The target is 4a-hydroxytetrahydrobiopterin dehydratase from Jeotgalibacillus.

Target sequence: MMKLSNEQIEERLSTLINWEINEKGEIEKEFIFDSYLSGIDFSGKVGNEAENKAHHPEITIQFKKVIIRSKTHDSDGLTEKDFSLAHAVERLYDY

Starting nanobody, numbered sequentially along the chain: QVQLAETGGGLVQPGGARTLSCAASESVSSFFIVGWYRQAPGKPRELVAEIIGADFAVYGDSLKGRFTISRDNAANTVNLQMNNLAPEDTALYYCNAEMRVGLSIFEYWGQGTQVTVSS

Folding the sequences together gives this model.
């Protein structure tokens, strides 16, 4: 699985809503909720998608906020799997 | 609403090949994501392959380059070419698609088609 170039990363980011690259080179997005338990429920669904895709993000659960961060450890950067996961996460957030 | 119908499953000998096709009731070009998942008995569903946008393909780790996903706009299908099939590929294969309408995302699943690899 190949690490994406900067140009590929920019193209992939343009297909997502409000994802950014953080100082560690991860794609990252914050998700806001009306309750703490809604964030927990969301995090569980993200975990299930991560299992289905065999690609797992860092999930940080805070009060009424969940932060999702992803990169591909084996490639020391971002791959198509990071963006596949990000699209699944976006699908889960806004019913 | 949107309907997805898989064909091409069946019994296959080890080392064999098979193409799965997913026909859609909407133009396949209107789906932002199209893909295939599979689920073997007693195992969780796993990603086999998907195409995001025009040609951004992602494959599951366990395929070892044996499978190829393609979008055929002329036939209006999403196809999965499977080569060198082995018993571990035995599973129910599902077509999956996502349509983006503004900021809304709609997901669709087919009923599944069984692929059984036996000796």
């Amino acid at each position: 699985m190949m690490k994406l170039s900067n140009e590929q990363i920019e193209e992939r980011l343009s297909t997502l809503i409000n994802w950014e690259i953080n100082e560690k080179g991860e794609i990252e997005k914050e998700f806001i909720f009306d309750s703490y338990l809604s964030g927990i429920d969301f995090s569980g669904k993200v975990g299930n998608e991560a299992e289905n895709k065999a690609h797992h993000p860092e999930i940080t659960i805070q009060f009424k906020k969940v932060i999702i961060r992803s990169k591909t450890h084996d490639s020391d950067g971002l791959t198509e799997k990071d963006f596949s996961l990000a699209h699944a996460v976006e699908r889960l957030y806004d019913y | 609403q949107v309907q997805l119908a898989e064909t091409g499953g069946g019994l296959v000998q080890p080392g064999g090949a098979r193409t799965l096709s997913c026909a859609a009731s909407e133009s396949v070009s209107s789906f932002f994501i199209v893909g295939w998942y599979r689920q073997a008995p007693g195992k969780p569903r796993e990603l086999v392959a998907e195409i995001i946008g025009a040609d951004f393909a992602v494959y599951g780790d366990s395929l070892k380059g044996r499978f190829t996903i393609s979008r055929d706009n002329a036939a209006n299908t999403v196809n999965l070419q499977m080569n060198n099939l082995a018993p571990e590929d035995t599973a129910l294969y599902y077509c999956n698609a996502e349509m983006r309408v503004g900021l809304s995302i709609f997901e669709y699943w087919g009923q599944g088609t069984q692929v059984t690899v036996s000796s």

All structures here are modelled, and every effect on binding is a prediction that has not been tested in the laboratory.

The first candidate changes I to L at position 52, in the nanobody's CDR2, and is predicted to destabilize the complex. I52 rests against S84 and H87 on a target helix. Leucine keeps those contacts and reaches the target's F83 as well. Elsewhere, the binder's R100 gains contact with target I17, while its F32 loses target T15. Moving the branch point of the side chain may therefore cost more in the surrounding fit than it gains locally. The starting design remains the parent sequence.

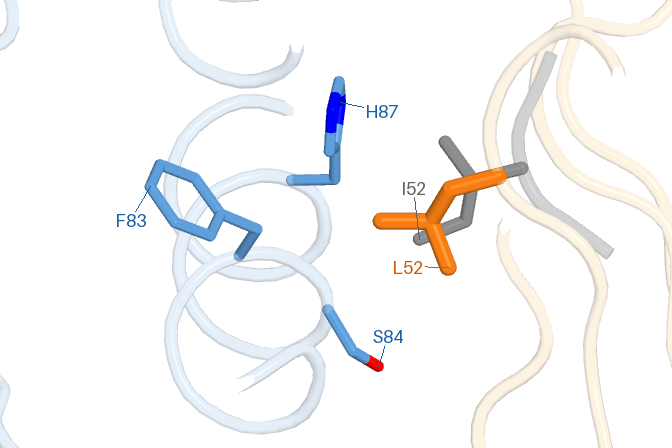
I to L at position 52, with the old side chain in gray, the new one in orange, and target residues F83, S84 and H87 in blue. The close-ups each come from a single predicted structure, whose polar contacts are dashed; the text goes by what most predictions agree on, which may be fewer bonds.

The next candidate combines V to I at position 58 in CDR2 with E to P at position 98 and I to S at position 105 in CDR3. The modelled interface deteriorates sharply. In the parent sequence, V58 lies against target E80 and S84, E98 forms a salt bridge with target R91, and I105 covers target E90 and R91. The candidate cannot be placed reliably on the target, so its contacts are unknown. Losing both a negative charge and a hydrophobic side chain beside R91 is a plausible cause, but no single mutation can be blamed.

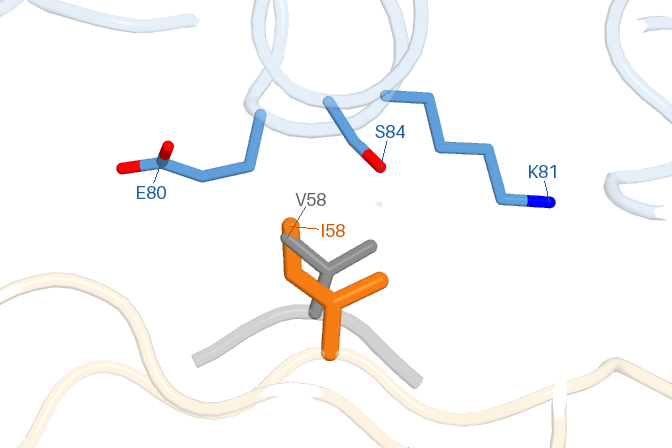
V to I at position 58, shown with target E80, K81 and S84.

Changing E to Q at position 107, in CDR3, is predicted to boost binding. E107 lies against target R91 and forms a salt bridge with it; glutamine keeps the packing and makes a hydrogen bond instead. Since the binder's E98 already pairs with this arginine, another acid may add little, whereas a neutral amide is easier to strip of water and does not repel E98. This candidate becomes the parent sequence.

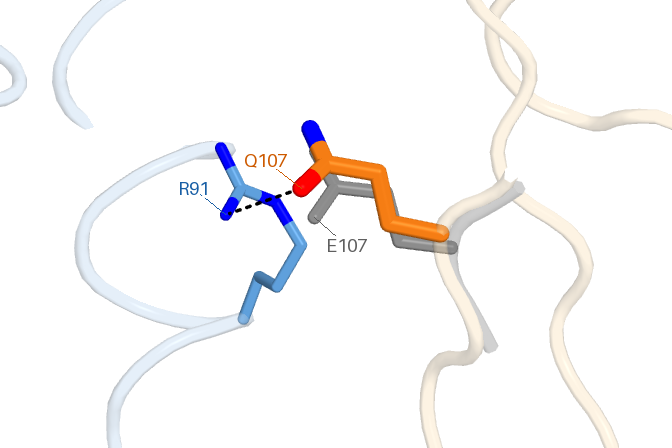
E to Q at position 107, beside target R91.

With F to M at position 32 in CDR1, V to I at position 58 and R to N at position 100 in CDR3, the modelled interaction gets much weaker. Before the changes, F32 touches target T15 and H87, V58 touches target E80, K81 and S84, and R100 hydrogen bonds to H87 and the backbone of T15. No dependable arrangement emerges afterward. Methionine lacks the flat ring, and asparagine probably lacks arginine's reach. Isoleucine at position 58 also appeared in the earlier combination, but its own effect is not isolated.

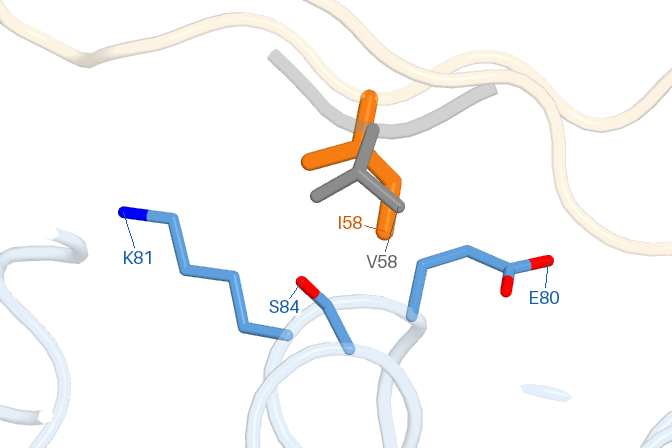
V to I at position 58, near target E80, K81 and S84.

A mutation of F to Y at position 56, in CDR2, is predicted to diminish binding. The phenylalanine ring sits against target R12, E80 and F83, and tyrosine retains R12 and E80 but loses F83. The added hydroxyl finds no hydrogen bond to the target, so it may displace the ring without offering anything in return.

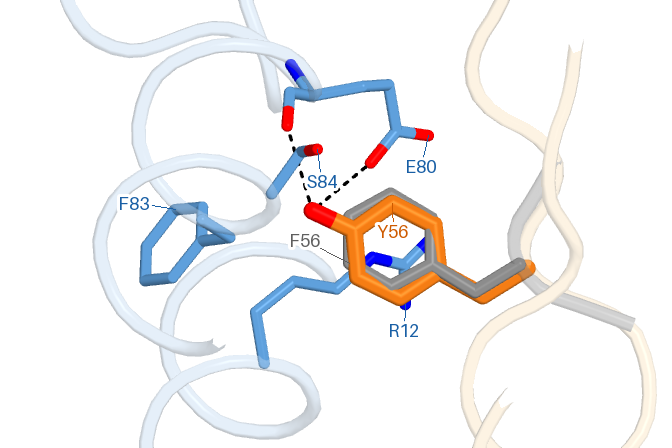
F to Y at position 56, among target R12, E80, F83 and S84.

Another candidate carries E to H at position 50 in CDR2, along with E to D at position 98 and L to W at position 103 in CDR3. It is predicted to destabilize the complex severely. In the parent sequence, E50 makes a salt bridge with target K53 and a hydrogen bond with target S84, E98 pairs with target R91, and L103 only grazes target Y95. The new model is too uncertain to show contacts. A mostly neutral histidine would not be expected to hold the lysine as glutamate does, although the shorter acid or the bulky tryptophan could also contribute.

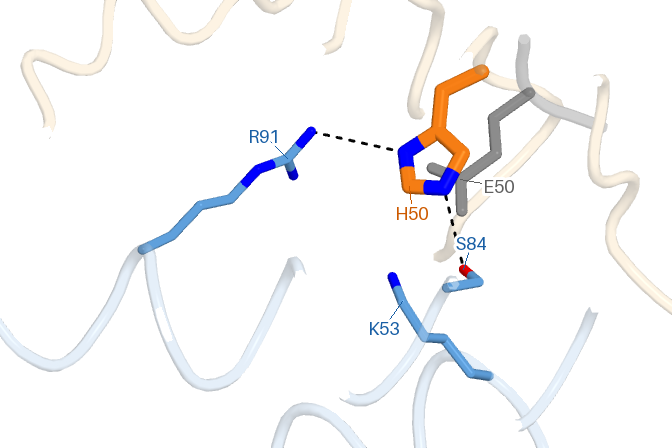
E to H at position 50, with target K53, S84 and R91.

Mutating I to Y at position 52 leaves predicted binding about the same. Where isoleucine touches target S84 and H87, tyrosine spreads across target R12, E80, F83 and H87 and hydrogen bonds to E80. It gives up S84, however, and the binder's F56 trades target E80 for E11. The larger ring seems partly to take over its neighbor's role, which would explain why new contacts bring no net gain. The parent sequence keeps I52.

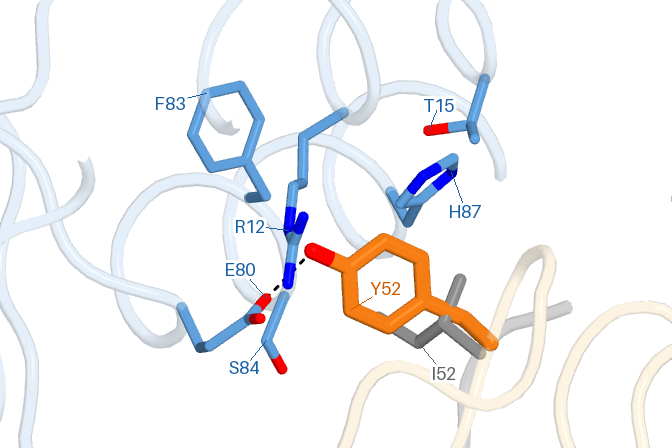
I to Y at position 52, surrounded by target R12, T15, E80, F83, S84 and H87.

After a change of A to L at position 57, in CDR2, the modelled interface improves. Alanine and leucine alike only brush target E80, and the adjacent binder residue F56 loses its contact with E80. The contacts do not explain the gain. L57 joins Q107 in the parent sequence.

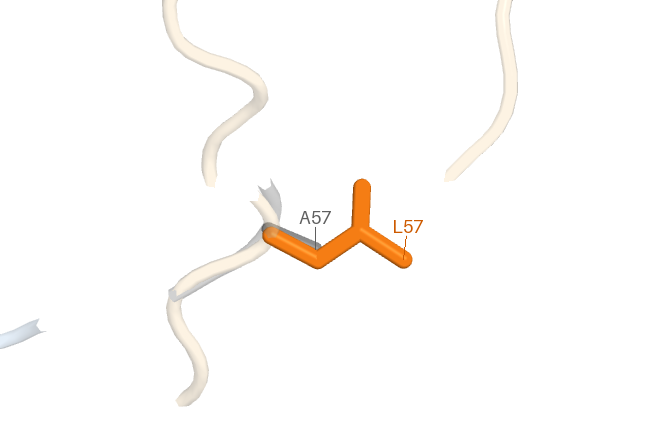
A to L at position 57, with no target residue near enough to be drawn.

G to P at position 53, also in CDR2, makes little difference to the modelled interaction. Glycine has no consistent contact with the target, whereas the proline ring settles against target T15 and H87, and the binder's I52 now reaches target F83. In exchange, the binder's F32 loses T15 and its R100 loses the hydrogen bonds to T15 and H87. The gains and losses appear to cancel, and the mutation is not adopted here.

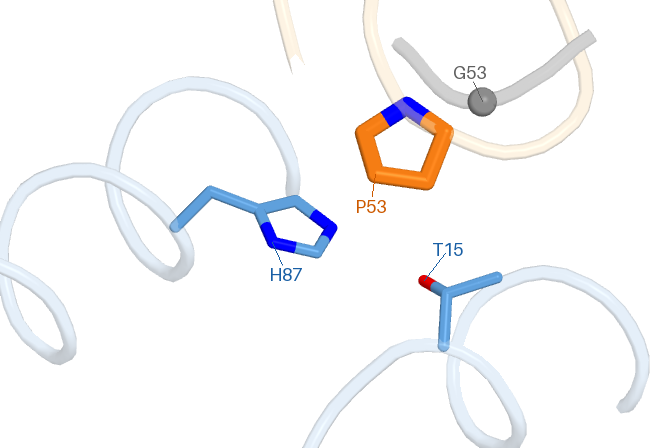
G to P at position 53, next to target T15 and H87.

Together, E to S at position 50, I to V at position 52 and V to A at position 58 are predicted to diminish binding greatly. The original side chains all meet target S84, with E50 also holding target K53, I52 touching target H87 and V58 touching target E80. The candidate has no trustworthy placement. Every replacement is smaller, so CDR2 probably loses both its charge pairing and its close fit against the helix.

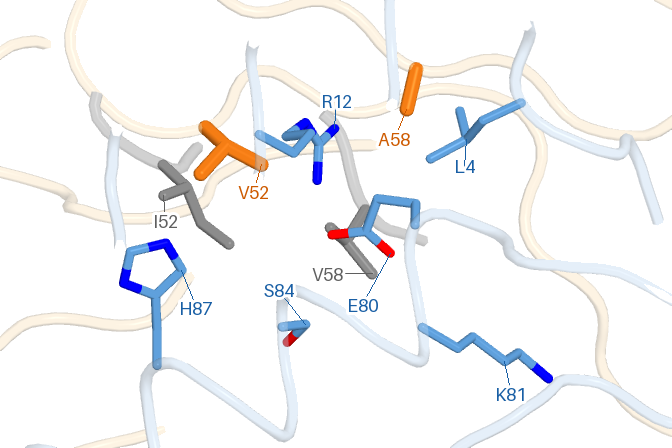
I to V at position 52 and V to A at position 58, with target residues including E80, K81, S84 and H87.

The modelled interface deteriorates markedly when I to L at position 52 is combined with F to R at position 56 and I to T at position 105. In the parent sequence, I52 meets target S84 and H87, F56 meets target E11, R12 and T15, and I105 meets target E90 and R91. Where the new side chains would sit is uncertain. Arginine might bring an unwelcome positive charge near R12, and threonine offers less nonpolar surface to the stems of E90 and R91, but these effects cannot be separated.

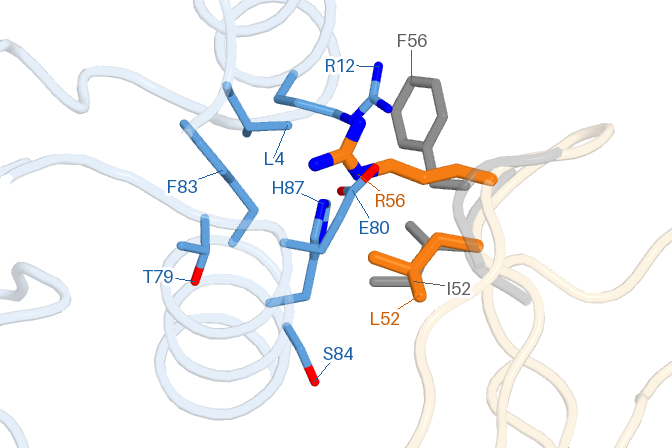
F to R at position 56 and I to L at position 52, laid onto the parent sequence's pose, with target residues including R12, E80, F83, S84 and H87.

With S to K at position 104, in CDR3, predicted binding is essentially unchanged. Serine makes no lasting contact, and lysine only skims target D94. Opposite charges on exposed, flexible side chains often gain little from being close, and no salt bridge appears here. S104 stays.

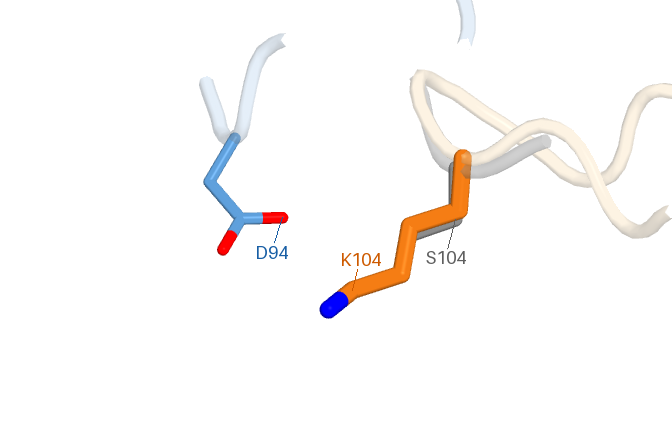
S to K at position 104, with target D94.

The next candidate brings together I to L at position 52, G to P at position 53 and E to D at position 98, and is predicted to stabilize the complex. Position 52 shifts from target S84 and H87 to target F83 and S84, while P53 adds packing against target T15 and H87. D98 keeps the salt bridge to target R91 without glutamate's packing. As with proline alone, the binder's F32 loses T15 and its R100 loses the hydrogen bonds to T15 and H87.

On earlier parent sequences, leucine alone was unfavorable and proline alone was neutral. They may complement each other, with proline covering H87 as leucine turns toward F83, but aspartate has not been tried alone and could account for some or all of the gain. All three mutations pass into the parent sequence.

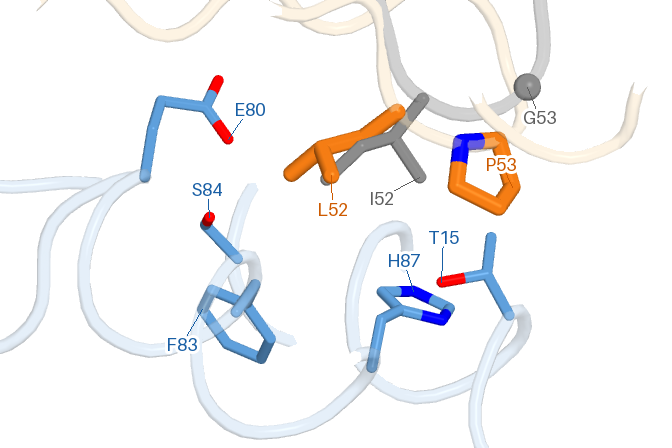
I to L at position 52 and G to P at position 53, with target T15, E80, F83, S84 and H87.

Changing V to L at position 34, in CDR1, has no appreciable effect on the modelled interface. Neither side chain steadily touches the target, so the extra carbon presumably has nothing to add there. V34 is retained.

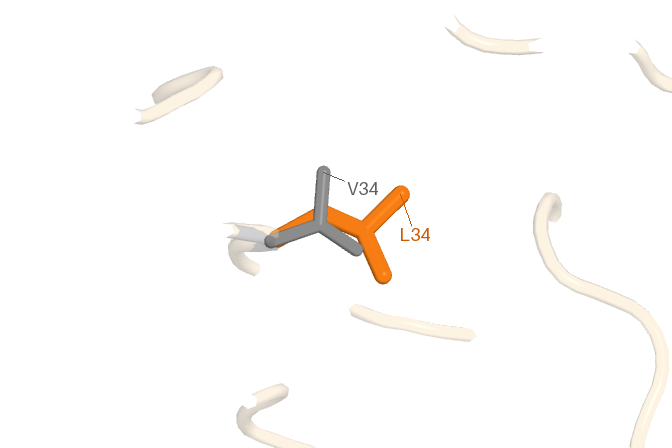
V to L at position 34, with no target residue within drawing distance.

For A to G at position 54, in CDR2, the modelled interaction holds level. Both residues make only glancing contact with target T15, which suggests that the alanine methyl group contributes little. The parent sequence keeps alanine.

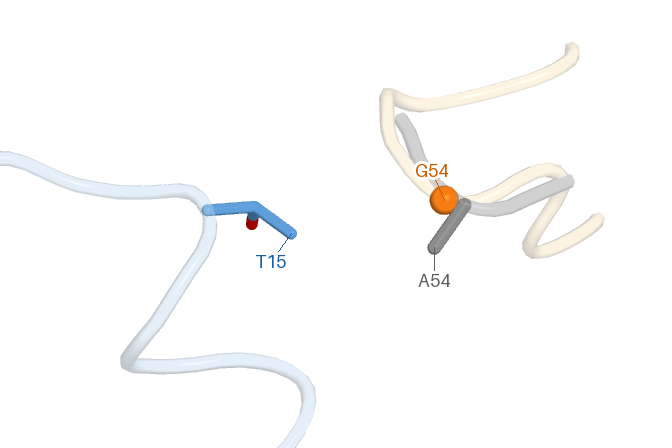
A to G at position 54, near target T15.

V to I at position 101, in CDR3, is predicted to leave binding much as it is. Neither residue engages the target consistently. The binder's nearby L103, which rests on target Y95 in the current parent sequence, loses that contact, apparently at little cost. The mutation is not carried forward.

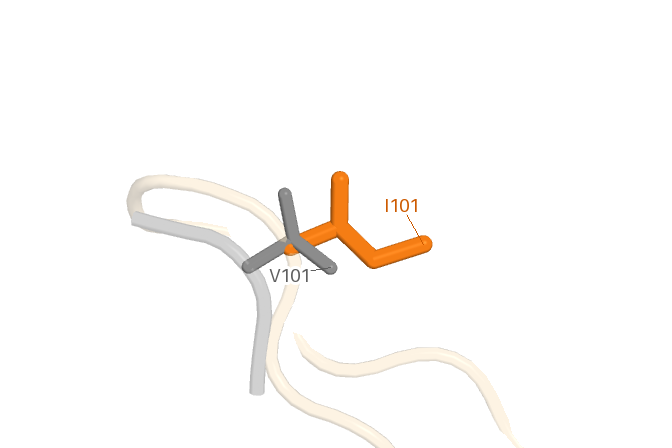
V to I at position 101, with no target residue close enough to show.

With D to F at position 98, the modelled interaction gets far weaker. The ring still lies against target R91, but aspartate's salt bridge is gone, and the binder's Q107 loses both its hydrogen bond and its packing with that arginine. The binder's L103 also leaves target Y95, though its L52 gains target H87. The likely reading is that R91 needs a countercharge here, and that a bulky ring also disturbs the CDR3 residues around it.

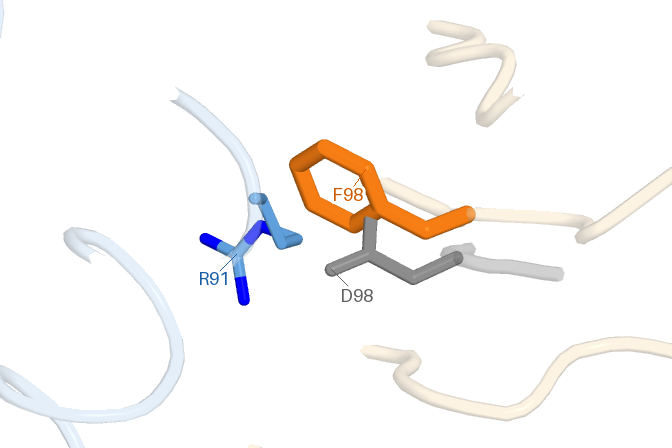
D to F at position 98, beside target R91.

The best design overall carries I to L at position 52, G to P at position 53, A to L at position 57, E to D at position 98 and E to Q at position 107. Its interface is modelled with confidence, and its predicted binding is far stronger than that of the starting nanobody.

Final sequence: QVQLAETGGGLVQPGGARTLSCAASESVSSFFIVGWYRQAPGKPRELVAEILPADFLVYGDSLKGRFTISRDNAANTVNLQMNNLAPEDTALYYCNADMRVGLSIFQYWGQGTQVTVSS

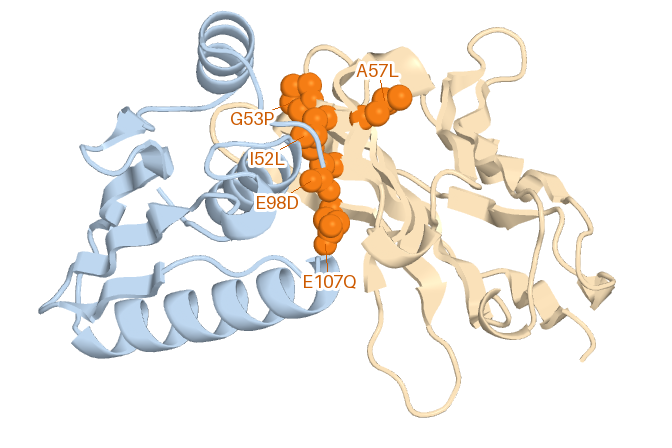
The whole final complex, with the target in pale blue, the binder in pale orange and the side chains that differ from the start as orange spheres.

Against this target, the predictions favor a binder that lays nonpolar side chains along the helix running from E80 to R91 and against the neighboring helix bearing E11, R12 and T15. The binder's F32, I33 and P53 gather around target H87, L52 covers target F83 and S84, and V58 meets target E80 and S84. Phenylalanine is preferred to tyrosine at position 56, beside target R12. L52 and P53 are favored as a set with D98, and leucine is favored at position 57 for reasons the contacts do not reveal.

Around this packing, the favored models give the target's positive charges polar partners. Target K53 is held by the binder's E50 and framework Y37, and target K81 by framework D61, while framework L47 makes a backbone hydrogen bond with target N52. Target R91 is best served by an acid at position 98 and a neutral amide at position 107, with I105 packed alongside.

The predictions argue against replacing the acid at position 98 with an aromatic ring, and against combinations that shrink the CDR2 contact residues, remove E50 or make positions 56 and 105 polar. They show little to gain from the mutations tried at positions 34, 54, 101 and 104, which lie at or beyond the edge of the interface.